The target is an oxidoreductase.

Target sequence: MPKLIELVDGEARWAEDTFTALTDEDAIPPSGDVILSLARFQAEGDALLASNSRQVGVRIEPDQEVEVLAYDLPRIAVVALAFPKFRDGRAYTSARLLRERFGYQGHIRAVGDVLQEQAGFMVRCGFDAFEPADGATPEVLTKAANRFRHVYQRAADDRPIALDERAV

Starting minibinder sequence: MEEYRKILEGMSTNVLENALLMYFDMKAFDLDAEEIEELVAEYKDEISPETAEEIAEILIDLNESGDEELDDEFLRLAFSLIANR

A model of the two together, with the target as the first chain:
């Protein structure tokens, strides 16, 4: 019964998580959507995607650069950015690069040690999928997402796509 | 941290989020005090000069202290203020 909160068109909703996040030690199941480490994606991603029967996501650790995925992004359904500790902000930088520089349109998922209070800031940085935490609800995330849409577009950071950050 | 609390409580949600962006850029690029001042100055269209000075002082203090617990307290406070608005 995996649960996510996903932001779609400025509205957050509960969603089923169809992806199995694999460690490097886990066997790749014969079918179904999977999230792989960067190294495993580079080694096995082409084979998994060849049948066009499953979606593949990639987990990025904070010390890994999302630039290495630039040419693979159109075929990656999910980028899961890891937070080893809530104070580690490298995932925010990676999310902003994915959206602003590389135009990534897939899901950017926050995973790991995150606080529910970070949700609004995560939306501003381009995250659109969230693991549930105490107090985090679709209503909280919808409010956070709409806060930026109603007040301000920043000239330097704004983009025309729906997931671009908005000023409040 | 008590002085930071009073200053941050006076900031709008947008200003707090800009301060967080600047904090994370400061850490990502290992900025020194002069570079922090330059970073804060890039937000001149978003943040009043008085508020910008306050943010720069906080960021420089956090950066020079090297105290992870102080950084954690700052982040928890800023995120909490945003979430509860």
């Amino acid at each position: 019964m995996p649960k996510l909160i996903e932001l779609v068109d400025g509205e957050a909703r509960w969603a089923e998580d169809t992806f199995t996040a694999l460690t490097d030690e886990d066997a790749i199941p014969p079918s179904g959507d999977v999230i792989l480490s960067l190294a495993r994606f580079q080694a096995e991603g082409d084979a998994l995607l060849a049948s066009n029967s499953r979606q593949v996501g990639v987990r990025i650790e904070p010390d890994q650069e999302v630039e290495v995925l630039a040419y693979d992004l159109p075929r990656i359904a999910v980028v899961a950015l890891a937070f080893p500790k809530f104070r580690d902000g490298r995932a925010y930088t990676s999310a902003r690069l994915l959206r602003e520089r590389f135009g990534y349109q897939g899901h950017i998922r926050a995973v790991g040690d995150v606080l529910q209070e970070q949700a609004g800031f995560m939306v501003r940085c381009g995250f659109d999928a969230f693991e549930p935490a105490d107090g985090a609800t679709p209503e909280v995330l919808t409010k956070a997402a709409n806060r930026f849409r109603h007040v301000y577009q920043r000239a330097a950071d704004d983009r025309p796509i729906a997931l671009d950050e908005r000023a409040v | 941290m008590e002085e930071y609390r009073k200053i941050l409580e006076g900031m709008s949600t947008n200003v707090l989020e800009n301060a967080l962006l600047m904090y994370f850029d400061m850490k990502a690029f290992d900025l020194d005090a002069e570079e922090i001042e330059e970073l804060v100055a890039e937000y001149k269209d978003e943040i009043s000069p008085e508020t910008a000075e306050e943010i720069a002082e906080i960021l420089i203090d956090l950066n020079e202290s090297g105290d992870e617990e102080l950084d954690d307290e700052f982040l928890r406070l800023a995120f909490s203020l945003i979430a509860n608005r």

All structures and binding effects described here are computed predictions, not measurements.

## Step 1: Position 42

Per the model, p.Glu42Gln probably does not alter affinity for the target. Neither side chain, on binder helix 3, makes a lasting target contact, which may explain why the charge is dispensable. The starting design remains the baseline.

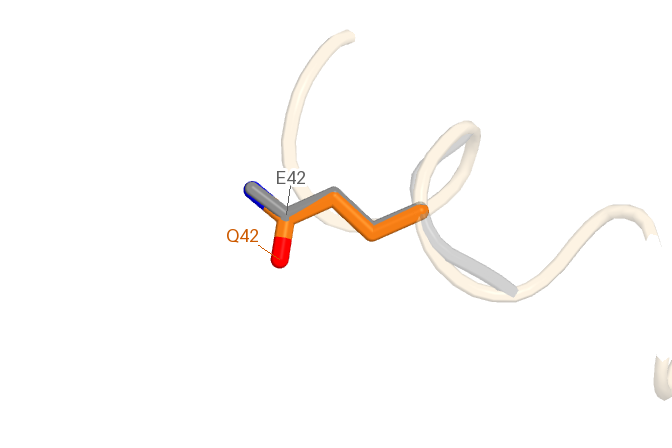
The p.Glu42Gln replacement is overlaid on the new pose, old side chain gray and new orange; target residues, blue in close-ups, are too distant to appear. Only one of the repeated predictions is pictured each time, with dashes for its possible hydrogen bonds; the discussion ignores those that don't recur across predictions.

## Step 2: Positions 21, 22, 29 and 42

The variant with p.Leu21Phe, p.Met22Ile, p.Phe29Gly and p.Glu42Gln is a keeper: predicted to bind far better, it becomes the baseline. On helix 2, Phe21 retains leucine's contacts with target Arg96 and Phe121 and also reaches Arg124 and Cys125. The other replaced residues make no stable contact. The binder shifts, and its Gly10 and Ser12 gain hydrogen bonds to the target backbone at Asp164, Glu165 and Ala167. Both ring and shift may help, but no single replacement can be credited.

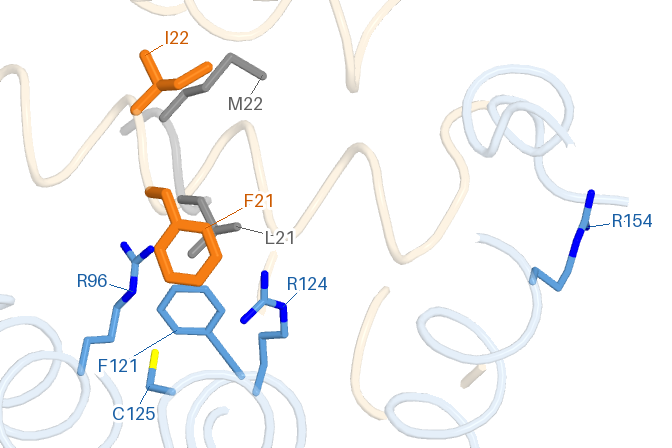
The p.Leu21Phe and p.Met22Ile replacements appear with target Arg96, Phe121, Arg124 and Cys125.

## Step 3: Position 24

With p.Phe24Ala, predicted binding weakens sharply. Alanine on helix 2 still meets target Gly89 and Tyr92 but cannot reach Phe121. New polar contacts nearby apparently cannot make up for the lost aromatic packing, so Phe24 stays.

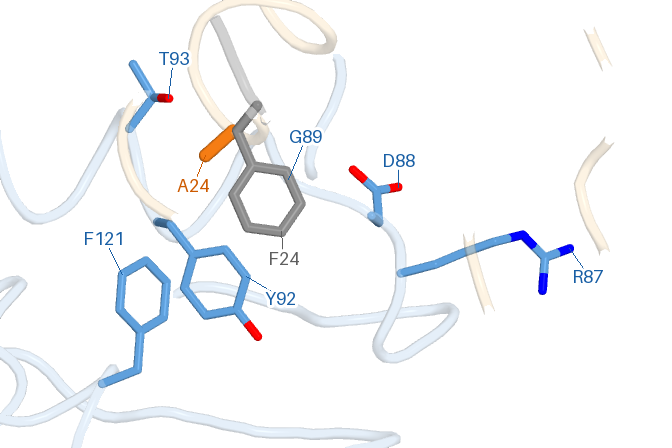
The p.Phe24Ala replacement appears with target Gly89, Tyr92 and Phe121.

## Step 4: Positions 21, 24, 72 and 79

Per the model, combining p.Phe21Tyr, p.Phe24Met, p.Asp72Ser and p.Phe79Trp probably impairs recognition of the target severely. Three rings around target Phe121 change, along with the binder residue that pairs with target Arg87. The variant cannot be placed reliably, so contacts cannot identify the cause. The baseline stands.

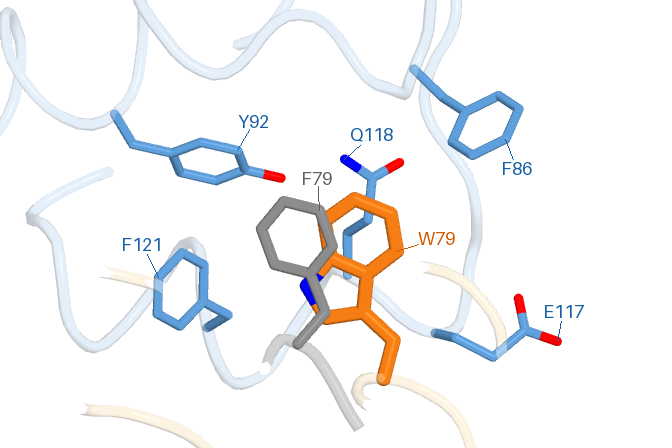
The p.Phe79Trp replacement appears with target Tyr92, Glu117, Gln118 and Phe121.

## Step 5: Position 21

The p.Phe21Ile variant looks, in the model, like neither a better nor a worse binder than the baseline. Isoleucine keeps target Arg96 and Phe121 but loses Arg124 and Cys125. Binder Asn18 and Asp25 gain polar contacts with the two arginines, perhaps compensating. Phe21 is retained, although its ring seems inessential.

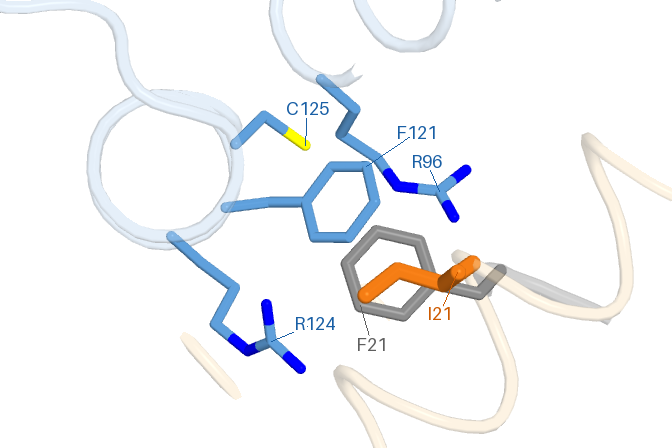
The p.Phe21Ile replacement appears with target Arg96, Phe121, Arg124 and Cys125.

## Step 6: Position 13

A change is made to the binder: p.Thr13Val. The predicted outcome for binding is an improvement, and Val13 joins the baseline. Both residues, on helix 2, lie against target Arg147, so the contacts do not explain the gain. Exchanging a hydroxyl for a methyl may suit the arginine's hydrocarbon stem.

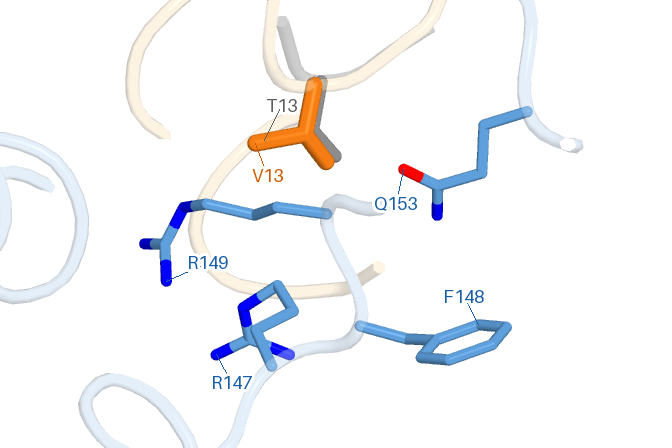
The p.Thr13Val replacement is overlaid on the new pose, with target Arg147, Phe148 and Arg149.

## Step 7: Position 17

Per the model, p.Glu17Gly probably lowers affinity for the target. Glutamate rests against target Phe121 and Arg124 and forms a salt bridge with the latter. Glycine only grazes them, carries no charge and may loosen helix 2. Glu17 stays.

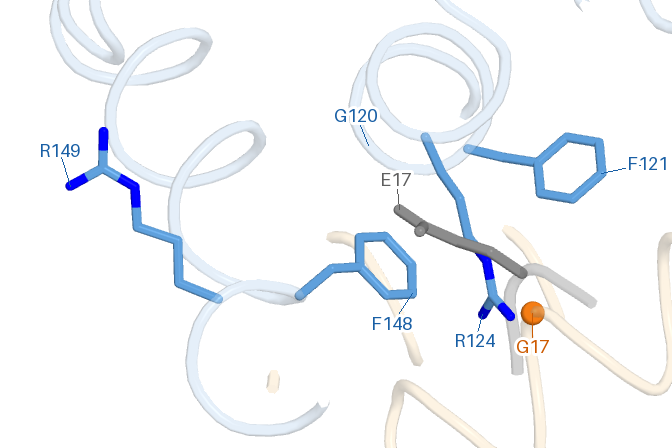
The p.Glu17Gly replacement appears with target Phe121, Arg124 and Phe148.

## Step 8: Positions 47, 72, 79 and 85

The variant with p.Ile47Met, p.Asp72Leu, p.Phe79Tyr and p.Arg85Leu is one to drop; it is predicted to bind far worse. On helix 5, Leu72 loses the salt bridge to target Arg87, while Tyr79 keeps its packing and adds a hydrogen bond to target Tyr92. The two loop positions make little or no contact. The lost bridge is a plausible cause, though not isolated here.

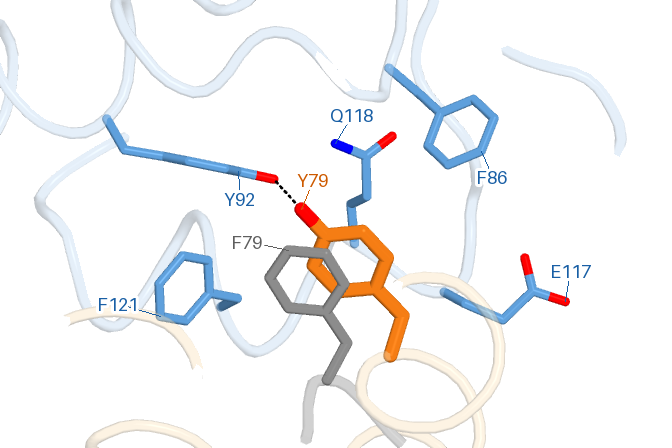
The p.Phe79Tyr replacement appears with target Tyr92, Glu117, Gln118 and Phe121.

## Step 9: Position 24

With p.Phe24His, predicted binding weakens, and the baseline is kept. Like alanine, the smaller, more polar ring touches target Gly89 and Tyr92 but misses Phe121. The shared loss suggests that this position needs a hydrophobic group spanning all three.

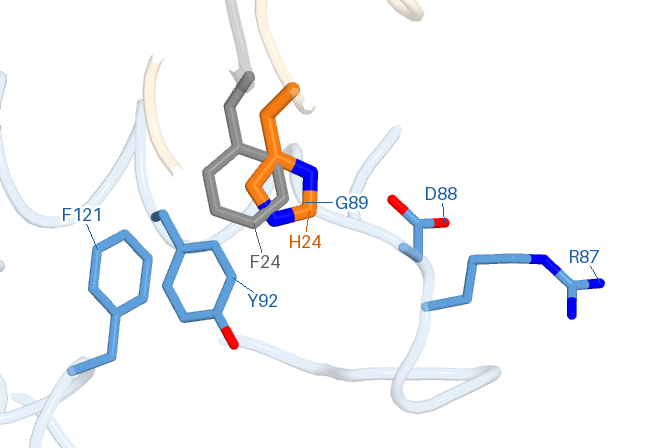
The p.Phe24His replacement appears with target Gly89, Tyr92 and Phe121.

## Step 10: Positions 15, 17, 21 and 76

Per the model, combining p.Val15Ile, p.Glu17Pro, p.Phe21Tyr and p.Arg76Trp probably impairs recognition greatly. No dependable pose emerges, so any explanation is tentative. Proline cannot form the salt bridge to target Arg124 and may distort helix 2. None of these replacements is kept.

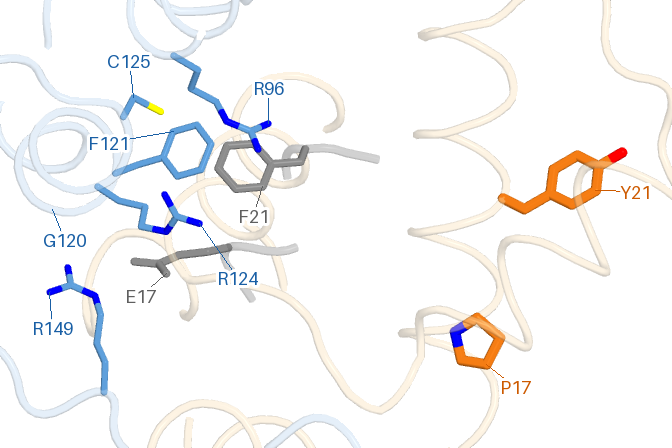
The p.Phe21Tyr and p.Glu17Pro replacements are overlaid on the earlier pose, with target Arg96, Phe121 and Arg124.

## Step 11: Position 83

The p.Ala83Met variant looks, by prediction, like a better binder than the baseline, and replaces it. Alanine, at the end of helix 5, touches only target Glu117. Methionine also reaches target Gln116 and Val140, and its backbone hydrogen-bonds to target Arg147. The long, flexible side chain probably covers surface that alanine leaves exposed.

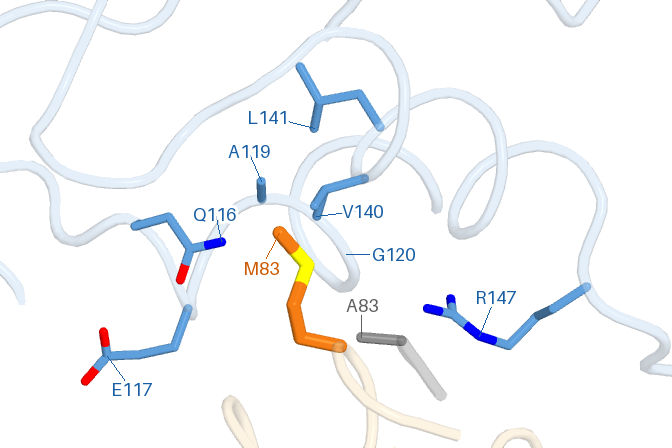
The p.Ala83Met replacement appears with target Gln116, Glu117, Val140 and Arg147.

## Step 12: Positions 17, 21, 24 and 51

The binder receives p.Glu17Asn, p.Phe21Tyr, p.Phe24Val and p.Thr51Ile. The predicted outcome for binding is a steep decline. Asn17 forfeits salt bridges to target Arg124 and Arg149, and Tyr21 trades packing against target Arg124 and Cys125 for a hydrogen bond to that arginine. Val24 reaches only target Gly89, while Ile51, on helix 4, loses a hydrogen bond to target Glu165. These effects cannot be separated, and the baseline stands.

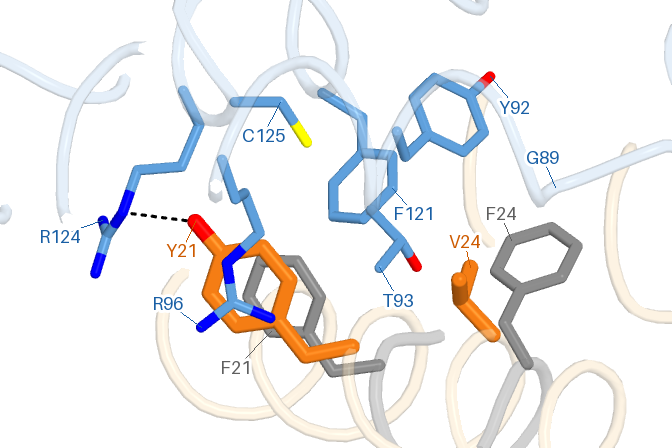
The p.Phe21Tyr and p.Phe24Val replacements appear with target Gly89, Tyr92, Phe121 and Arg124.

## Step 13: Position 10

Per the model, p.Gly10Ser probably leaves affinity about the same. Serine, on helix 1, preserves the backbone hydrogen bond with target Ala167 and adds a hydrogen bond to target Arg166, which may merely replace one to water. Gly10 is retained.

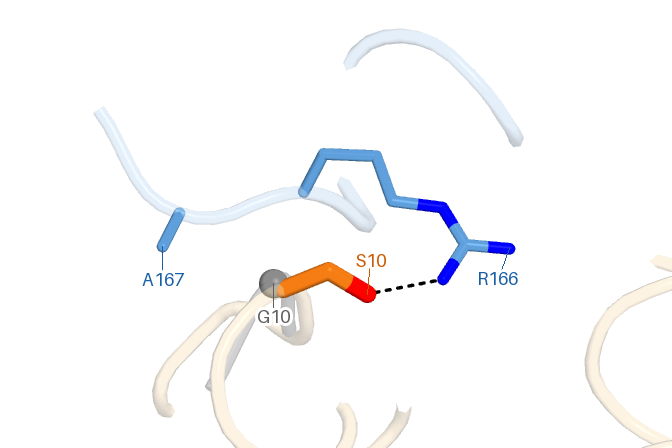
The p.Gly10Ser replacement appears with target Arg166 and Ala167.

## Step 14: Position 72

The p.Asp72Phe variant is dropped; its predicted binding is much weaker. Phenylalanine still lies against target Phe86 but cannot form a salt bridge with target Arg87. Together with step 8, this suggests that charge matters more here than hydrophobic bulk.

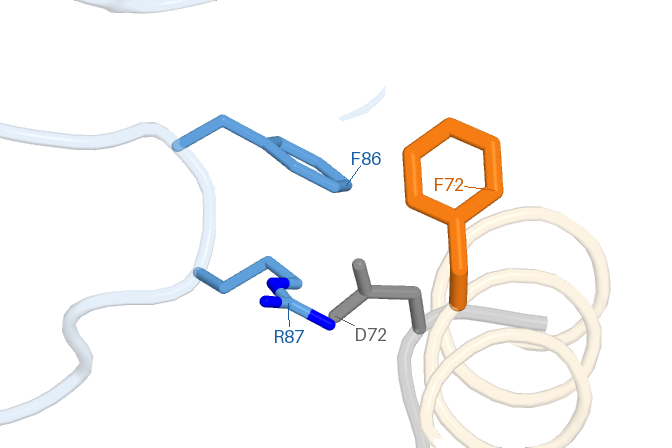
The p.Asp72Phe replacement appears with target Phe86 and Arg87.

## Step 15: Positions 9, 20, 47 and 76

Per the model, combining p.Glu9Leu, p.Leu20Phe, p.Ile47Thr and p.Arg76Leu probably impairs recognition severely. Leu76 keeps target Phe86 but loses Leu115 and the salt bridge to Glu117, while binder Phe20 still meets target Phe121. The binder shifts, and its Gly10 and Ser12 lose their hydrogen bonds to the target backbone. Either loss could contribute, and the variant is discarded.

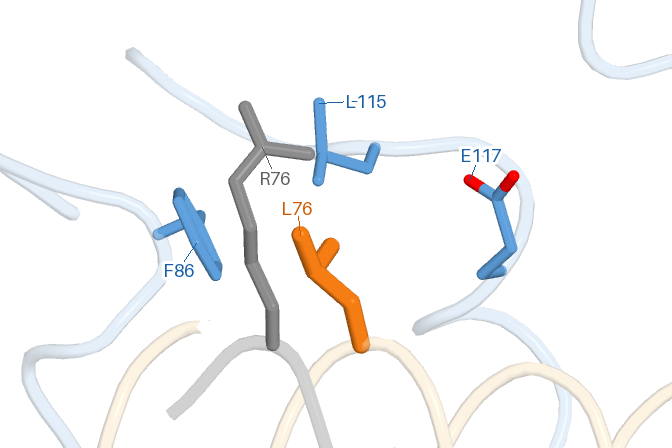
The p.Arg76Leu replacement appears with target Phe86, Leu115 and Glu117.

## What the predictions favor

The best design, from step 11, carries p.Thr13Val, p.Leu21Phe, p.Met22Ile, p.Phe29Gly, p.Glu42Gln and p.Ala83Met. It is predicted to bind far better than the starting design, through a confidently modelled interface.

Final sequence: MEEYRKILEGMSVNVLENALFIYFDMKAGDLDAEEIEELVAQYKDEISPETAEEIAEILIDLNESGDEELDDEFLRLAFSLIMNR

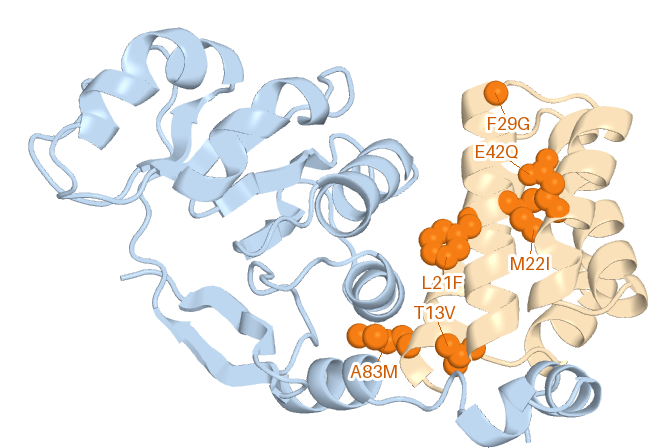
The final complex shows the target in pale blue and the binder in pale orange, with replaced side chains as orange spheres.

The predictions favor a hydrophobic cluster around target Phe121, formed by binder Leu20, Phe21, Phe24, Phe79 and Ile82. Position 24 does best with phenylalanine, whereas position 21 also accepts isoleucine. Nearby, valine is favored at binder position 13 and methionine at 83.

Complementary charges surround this cluster: binder Glu17 pairs with target Arg124 and Arg149, and binder Asp72 with target Arg87. The bridge from binder Arg76 to target Glu117 and the hydrogen bonds from binder positions 10 and 12 to the target's tail also seem worth preserving, although neither is removed in isolation. The changes to avoid are a small or polar residue at 24, loss of the acid at 17, and a hydrophobic side chain at 72.